# Designing a minibinder for a phage VRR-NUC protein

The target is a VRR-NUC domain-containing protein from an uncultured Caudovirales phage.

Target sequence: MLESKIQTSCINHAKKNGWYCCKTIKVSVSGFPDLIMLKNGVCLFVEFKTIKGVQSELQKHQQKLLENQGFKYYLIRSLKEFKEIVLLL

Starting binder sequence: SLMDKRVSIMIKFAKKARAGRMHQGTAVNALEANLVKMKRYAKRNGNKKMLRIVVKLRKANKRLAKKSGKEGKRILARIIRLLKRYRKLVRALQ

Predicted starting complex, target first:
């Protein structure tokens, strides 16, 4: 399945569950996560990959920077995985 | 029950992460998001064993966040065992 299709379906699911979703299209840094999810003062960062996709070194770097600032980072490979994570939130 | 479902999903995530089929950091964050809920659940039911398991899970999850490879897999195996023990106690309350 295409990464973009996984992203679109996950965003739609998150919106149905009360999350404000901001898709990152162009930012000043390389490797920034694909999606920002906001709800009740919580901010999450989500990176989408196909089943075989891997994080780039730039994406790993951005993950570390965001986690050092106290934010949670999720790497998602399927809609099913995403739905389970949202249920846990 | 909702807690049974949450713990079952976390066991699945830990198993997937151990097998290399799920990003370890995502599994770590999913578990961390639920430790407070598991603590509250244990307190509401007055269950000291569940509280002790939550403490052990928090420590193991903090270590997992800093480890990879073989060490990460060993910590994930411990997390799976602890989660299964917690789930057994949840099921005993139902």
């Amino acid at each position: 399945m295409l990464e973009s299709k996984i992203q679109t379906s996950c965003i739609n699911h998150a919106k149905k569950n009360g999350w404000y979703c901001c898709k990152t299209i162009k930012v000043s840094v390389s490797g920034f996560p694909d999606l920002i999810m906001l709800k009740n003062g919580v901010c999450l960062f989500v990176e989408f990959k196909t089943i075989k996709g891997v994080q780039s070194e730039l994406q790993k770097h951005q993950q570390k920077l965001l986690e050092n600032q106290g934010f949670k980072y999720y790497l998602i490979r399927s809609l099913k995985e995403f739905k389970e994570i949202v249920l846990l939130l | 029950s909702l807690m049974d479902k949450r713990v079952s999903i976390m066991i699945k995530f830990a198993k997937k992460a151990r097998a290399g089929r799920m990003h370890q950091g995502t599994a770590v964050n999913a578990l961390e998001a639920n430790l407070v809920k598991m603590k509250r659940y244990a307190k509401r039911n007055g269950n000291k064993k569940m509280l002790r398991i939550v403490v052990k899970l928090r420590k193991a999850n903090k270590r997992l966040a800093k480890k990879s490879g073989k060490e990460g897999k060993r910590i994930l195996a411990r997390i799976i065992r602890l989660l299964k023990r917690y789930r057994k106690l949840v099921r005993a309350l139902q």

All structures here are computed, and every effect on binding is estimated from those models rather than measured.

## The target's strand and neighbouring helix

Problem 1. The starting binder is the first incumbent, the best design so far. In its second helix, Gly25 grazes the target's Tyr73, Asn29 lies against the target's Lys72 and Tyr74 and hydrogen-bonds to the Tyr73 backbone, and Glu32 forms a salt bridge with Lys72. What follows from changing glycine 25 to histidine, asparagine 29 to glutamate and glutamate 32 to aspartate?

Solution. Computed binding goes down sharply, and no reliable complex emerges. Added bulk and rearranged charges may fit poorly along the target's strand, but the replacements cannot be judged separately.

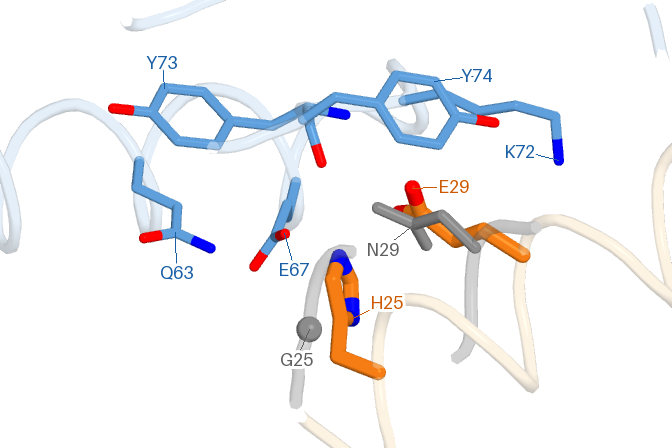
Asparagine 29 to glutamate and glycine 25 to histidine, with old side chains gray, new ones orange and target residues, including Lys72, Tyr73 and Tyr74, blue. These views use one predicted model apiece and draw its polar contacts as dashes; the description keeps to bonds found in a majority of the models.

Problem 2. In the binder's first helix, Ile9 and Phe13 rest on the target's Glu84 and Leu88, with Phe13 also reaching Ile85. What if isoleucine 9 changes to arginine, phenylalanine 13 to leucine, and glutamate 32, partner of the target's Lys72, to arginine?

Solution. Predicted binding is greatly reduced, leaving the binder's placement uncertain. Poorer nonpolar packing and repulsion from Lys72 are both plausible causes.

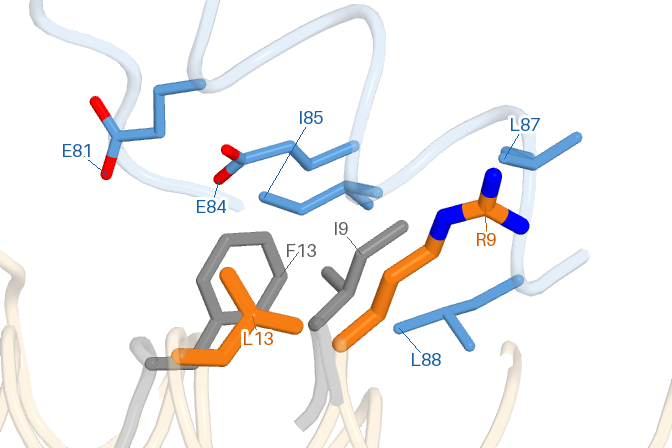
Phenylalanine 13 to leucine and isoleucine 9 to arginine, beside the target's Glu84, Ile85 and Leu88.

Problem 3. Ala33, in the binder's second helix, only brushes the target's Tyr74 and Leu89. What does changing alanine 33 to aspartate do?

Solution. Computed binding goes down steeply, although the aspartate gains a salt bridge with the target's Lys72 and a hydrogen bond to Tyr74. These contacts do not explain the loss. Perhaps stripping water from a carboxylate here costs more than they repay.

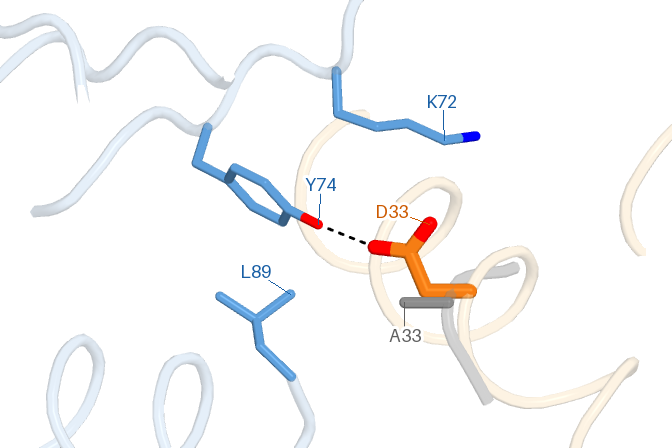
Alanine 33 to aspartate, with the target's Lys72, Tyr74 and Leu89.

## Around the target's Glu84 and Leu88

Problem 4. The binder's Phe13 sits against Glu84, Ile85 and Leu88 on the target's helix. How does the design fare on changing phenylalanine 13 to tryptophan?

Solution. Predicted binding is improved, and this design becomes the incumbent. Tryptophan keeps the same packing partners and adds a hydrogen bond to Glu84, while the binder's Lys12 stops packing against that residue. In this setting, the gain may come from an aromatic ring system that also offers an NH donor.

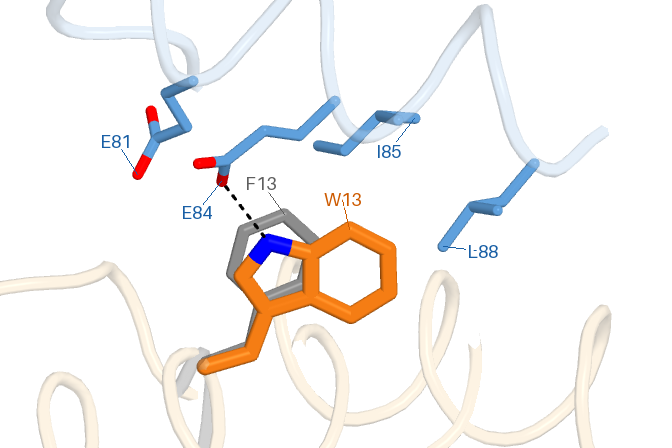
Phenylalanine 13 to tryptophan, against the target's Glu84, Ile85 and Leu88.

Problem 5. In the new incumbent, Asn34 of the second helix leans on the target's Leu88. What is the effect of changing asparagine 34 to leucine?

Solution. Computed binding goes down by a wide margin. Leu34 still meets the target's Leu88, but the binder's Arg6 and Lys37 lose their hydrogen bonds to that residue's backbone, and Trp13 loses its packing there. The binder's Leu2 and Arg6 now engage the target's Leu87. A reasonable nonpolar pairing seems to unsettle this particular set of neighbours.

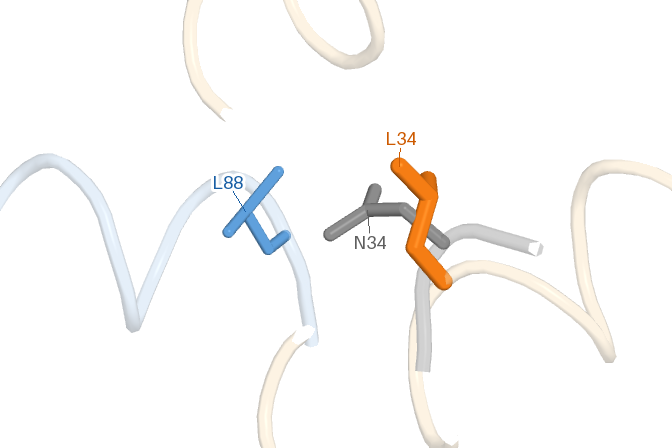
Asparagine 34 to leucine, next to the target's Leu88.

## Across the binder's first and second helices

Problem 6. The binder's Ile9 touches the target's Glu84 and Leu88. Its Lys12 forms a salt bridge with Glu84 near the target's Lys80, and its Asn29 contacts the target's Tyr74 and Tyr73 backbone. What comes of changing isoleucine 9 to alanine, lysine 12 to leucine and asparagine 29 to leucine?

Solution. Predicted binding is much reduced, with no dependable docking arrangement. Alanine covers less surface than isoleucine, and leucine cannot reproduce asparagine's hydrogen bond, so either could contribute.

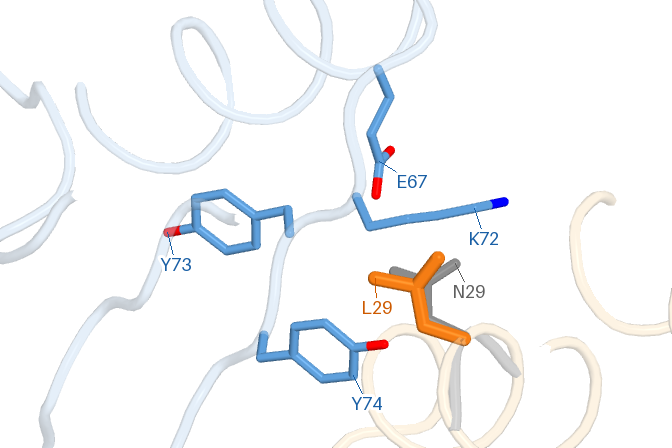
Asparagine 29 to leucine, overlaid on the earlier design's pose near the target's Lys72, Tyr73 and Tyr74.

Problem 7. The binder's Lys5, in the first helix, skims the target's Leu87, and Lys12 pairs with the target's Glu84. Its Thr26, in the second helix, rests on the target's Tyr74 and hydrogen-bonds to the Leu75 backbone. What happens on changing lysine 5 to phenylalanine, lysine 12 to isoleucine and threonine 26 to valine?

Solution. Computed binding goes far down, and the model cannot place the binder securely. Valine resembles threonine in shape but lacks its hydroxyl, making a lost hydrogen bond one suspect among several.

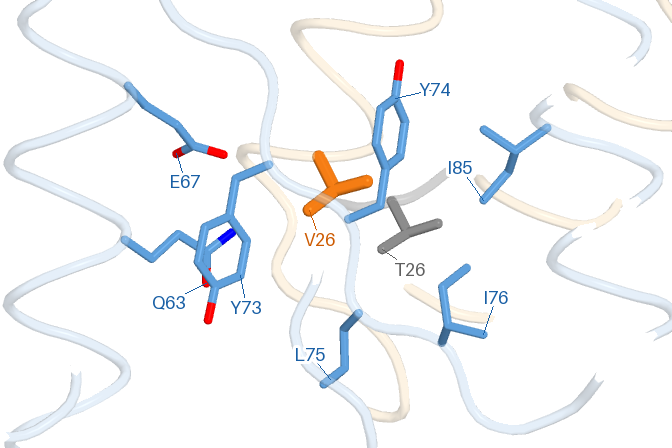
Threonine 26 to valine, near the target's Tyr73, Tyr74 and Leu75.

## The target's C-terminal helix and tail

Problem 8. Arg6, in the binder's first helix, lies along the target's Leu88 and hydrogen-bonds to its backbone. How does changing arginine 6 to lysine affect the design?

Solution. Predicted binding is strongly reduced, and the complex is too uncertain to read. Lysine keeps the charge, so arginine's reach or broader hydrogen-bonding group may matter in this incumbent.

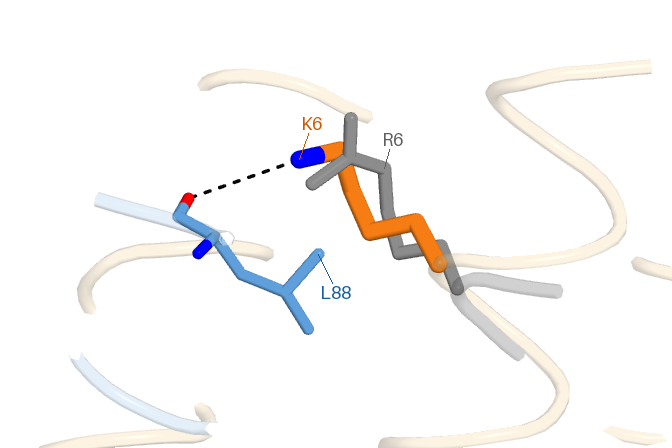
Arginine 6 to lysine, beside the target's Leu88.

Problem 9. From the binder's second helix, Lys37 hydrogen-bonds to the backbone of the target's Leu88 and Leu89. What results from changing lysine 37 to leucine?

Solution. Computed binding goes down heavily. Leucine makes only glancing contact with Leu88, while the binder's Asn29 gains a hydrogen bond to the target's Glu67. The backbone oxygens at the end of the target's chain probably favor a positively charged donor.

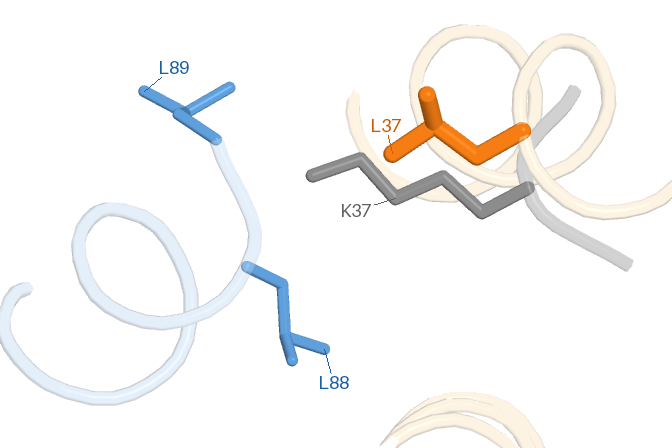
Lysine 37 to leucine, with the target's Leu88 and Leu89.

Problem 10. The binder's Trp13 covers the target's Glu84, Ile85 and Leu88 and hydrogen-bonds to Glu84. What about changing tryptophan 13 to arginine?

Solution. Predicted binding is severely reduced, and no convincing complex forms in the model. Arginine could in principle pair with Glu84, but it is probably a poor substitute for an aromatic face over Ile85 and Leu88.

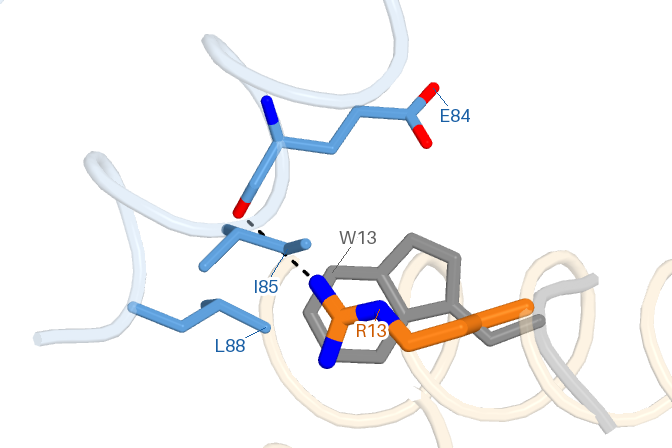
Tryptophan 13 to arginine, by the target's Glu84, Ile85 and Leu88.

Problem 11. The binder's Lys12 has a salt bridge with the target's Glu84 and sits near the like-charged Lys80. What does changing lysine 12 to leucine do alone?

Solution. Predicted binding is essentially unchanged, and the incumbent stays. Leucine finds no lasting target contact, and the binder's Lys16 now lies near Lys80. The original attraction and repulsion may roughly cancel. This also suggests that the loss in design 6 involves its other replacements.

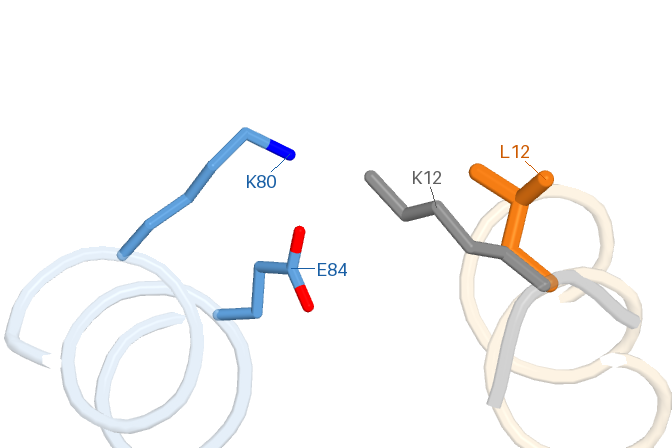
Lysine 12 to leucine, with the target's Lys80 and Glu84.

## The binder's loop and flanking helices

Problem 12. The binder's Thr26 contacts the target's Tyr74 and hydrogen-bonds to the Leu75 backbone. What follows from changing threonine 26 to aspartate?

Solution. Computed binding goes down drastically, with no trustworthy pose. A charged aspartate cannot donate a hydrogen bond as threonine's hydroxyl can, and it may be costly to bury against the strand.

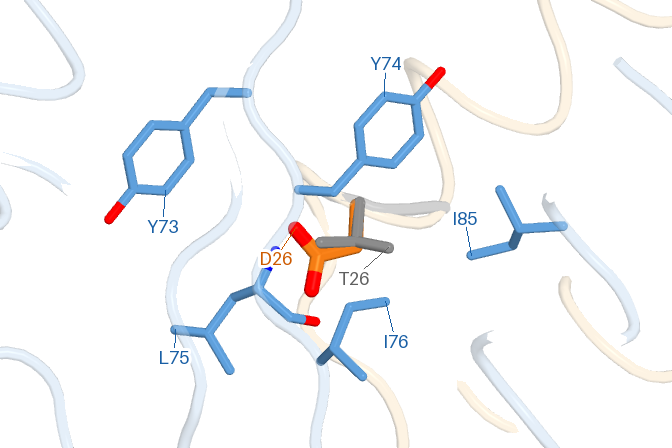
Threonine 26 to aspartate, overlaid on the earlier design's pose by the target's Tyr74 and Leu75.

Problem 13. Met22, in the loop between the binder's first two helices, lies against the target's Glu81. What is the result of changing methionine 22 to arginine?

Solution. Predicted binding is greatly reduced, and the binder's position is unresolved. An opposite charge near Glu81 looks attractive, but methionine's flexible, nonpolar chain may fit this space better.

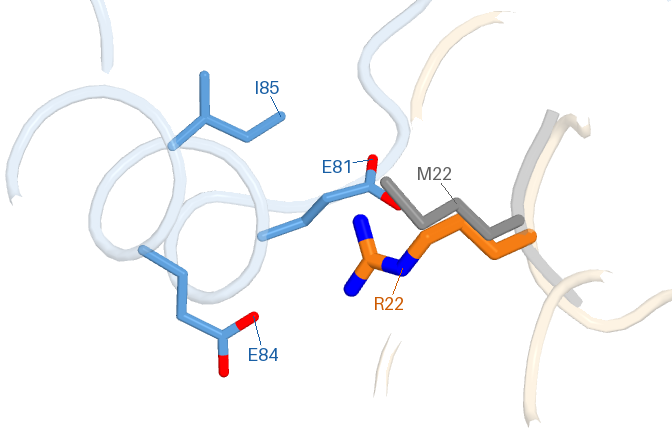
Methionine 22 to arginine, overlaid on the earlier design's pose near the target's Glu81, Glu84 and Ile85.

Problem 14. The binder's Arg6 holds the target's Leu88, its Trp13 covers Glu84, Ile85 and Leu88, and its Thr26 meets Tyr74 and Leu75 on the target's strand. What if arginine 6 changes to tyrosine, tryptophan 13 to lysine and threonine 26 to leucine?

Solution. Computed binding goes down sharply, without a credible complex. Earlier designs cast suspicion on losing the ring at 13 and the hydroxyl at 26, though this one isolates neither.

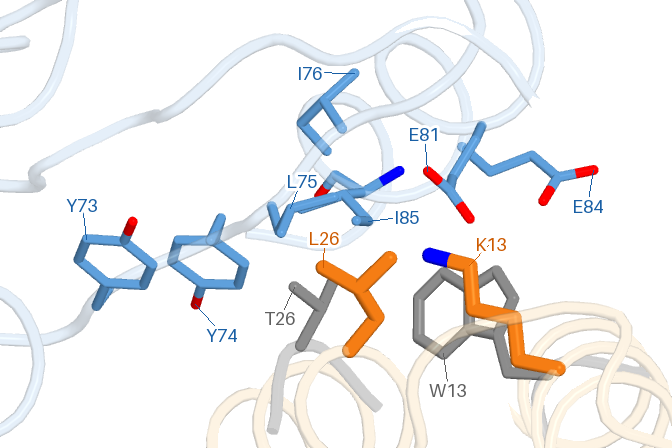
Threonine 26 to leucine and tryptophan 13 to lysine, with the target's Tyr74, Leu75, Glu84 and Ile85.

Problem 15. His23, in the binder's loop, hydrogen-bonds to the target's Gln55 and touches Leu75. The binder's Arg6 and Trp13 hydrogen-bond to the target's Leu88 backbone and Glu84, respectively. How does a design fare that changes arginine 6 to lysine, tryptophan 13 to phenylalanine and histidine 23 to glutamine?

Solution. Computed binding goes up, and all three replacements pass into a new incumbent. Gln23 keeps histidine's contacts and adds a hydrogen bond to the target's Gln63. Lys6 and Phe13 preserve the packing at their positions without the hydrogen bonds. The binder's Met10 now touches the target's Leu88, its Asn34 trades packing there for a backbone hydrogen bond, and its Thr26 and Asn29 lose their bonds to the strand's backbone.

Glutamine's flexible amide may help by spanning both target glutamines, but no replacement can take sole credit. Since designs 4 and 8 favor tryptophan and arginine, either Gln23 outweighs their loss or the replacements interact.

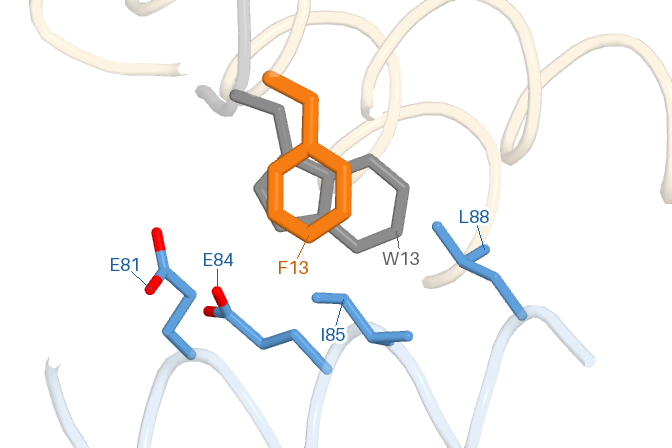
Tryptophan 13 to phenylalanine, against the target's Glu84, Ile85 and Leu88.

Problem 16. The binder's Asn34 now hydrogen-bonds to the backbone of the target's Leu88. What does changing asparagine 34 to leucine do in this incumbent?

Solution. Predicted binding is improved, and the replacement is kept. Leu34 nestles against Leu88 as the binder's Met10 loses contact with it. The binder's Lys6 reaches the target's Leu87, its Lys16 forms a salt bridge with Glu81, and its Thr26 regains the Leu75 backbone bond. The contrast with design 5 suggests that context decides: the smaller Lys6 and Phe13 may accommodate leucine where Arg6 and Trp13 do not.

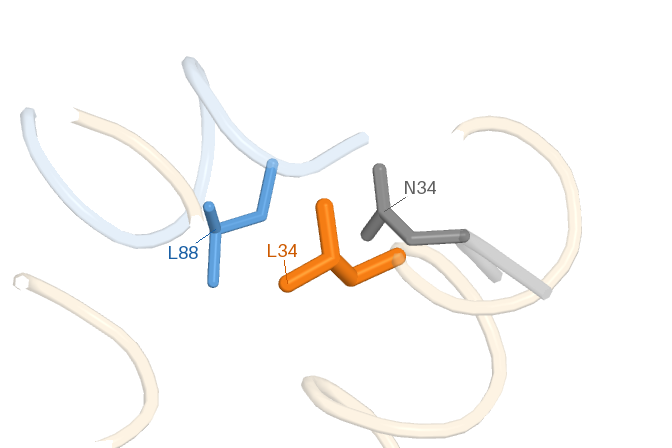
Asparagine 34 to leucine, beside the target's Leu88.

## The whole interface

Design 16 is the best overall, with predicted binding greatly improved over the start. Its net replacements are arginine 6 to lysine, histidine 23 to glutamine and asparagine 34 to leucine.

Final binder sequence: SLMDKKVSIMIKFAKKARAGRMQQGTAVNALEALLVKMKRYAKRNGNKKMLRIVVKLRKANKRLAKKSGKEGKRILARIIRLLKRYRKLVRALQ

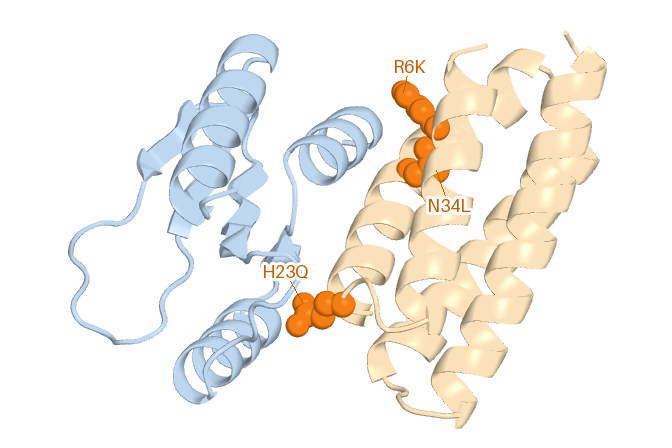
The final complex, with the target pale blue, the binder pale orange and side chains that differ from the start as orange spheres.

The predictions favor a binder that covers the target's helix around Ile85 and Leu88 with an aromatic residue at position 13, supported by nonpolar Ile9. Leucine suits position 34 alongside Lys6, Phe13 and Gln23, while a donor such as Lys37 holds the target's terminal backbone. Along the target's strand, the favored arrangement has a small hydroxyl side chain at binder position 26, an amide at 29 and glutamate at 32, though the latter two are varied only in combinations. In the binder's loop, it has nonpolar Met22 and hydrogen-bonding Gln23. The Lys12 salt bridge appears dispensable.

The predictions disfavor the charges tried at binder positions 13, 22, 26 and 33, even where an opposite charge lies nearby, and leucine at 37. They also favor choosing positions 6, 13 and 34 together, since all three meet the target's Leu88 and the same replacement can move computed binding in opposite directions in different designs.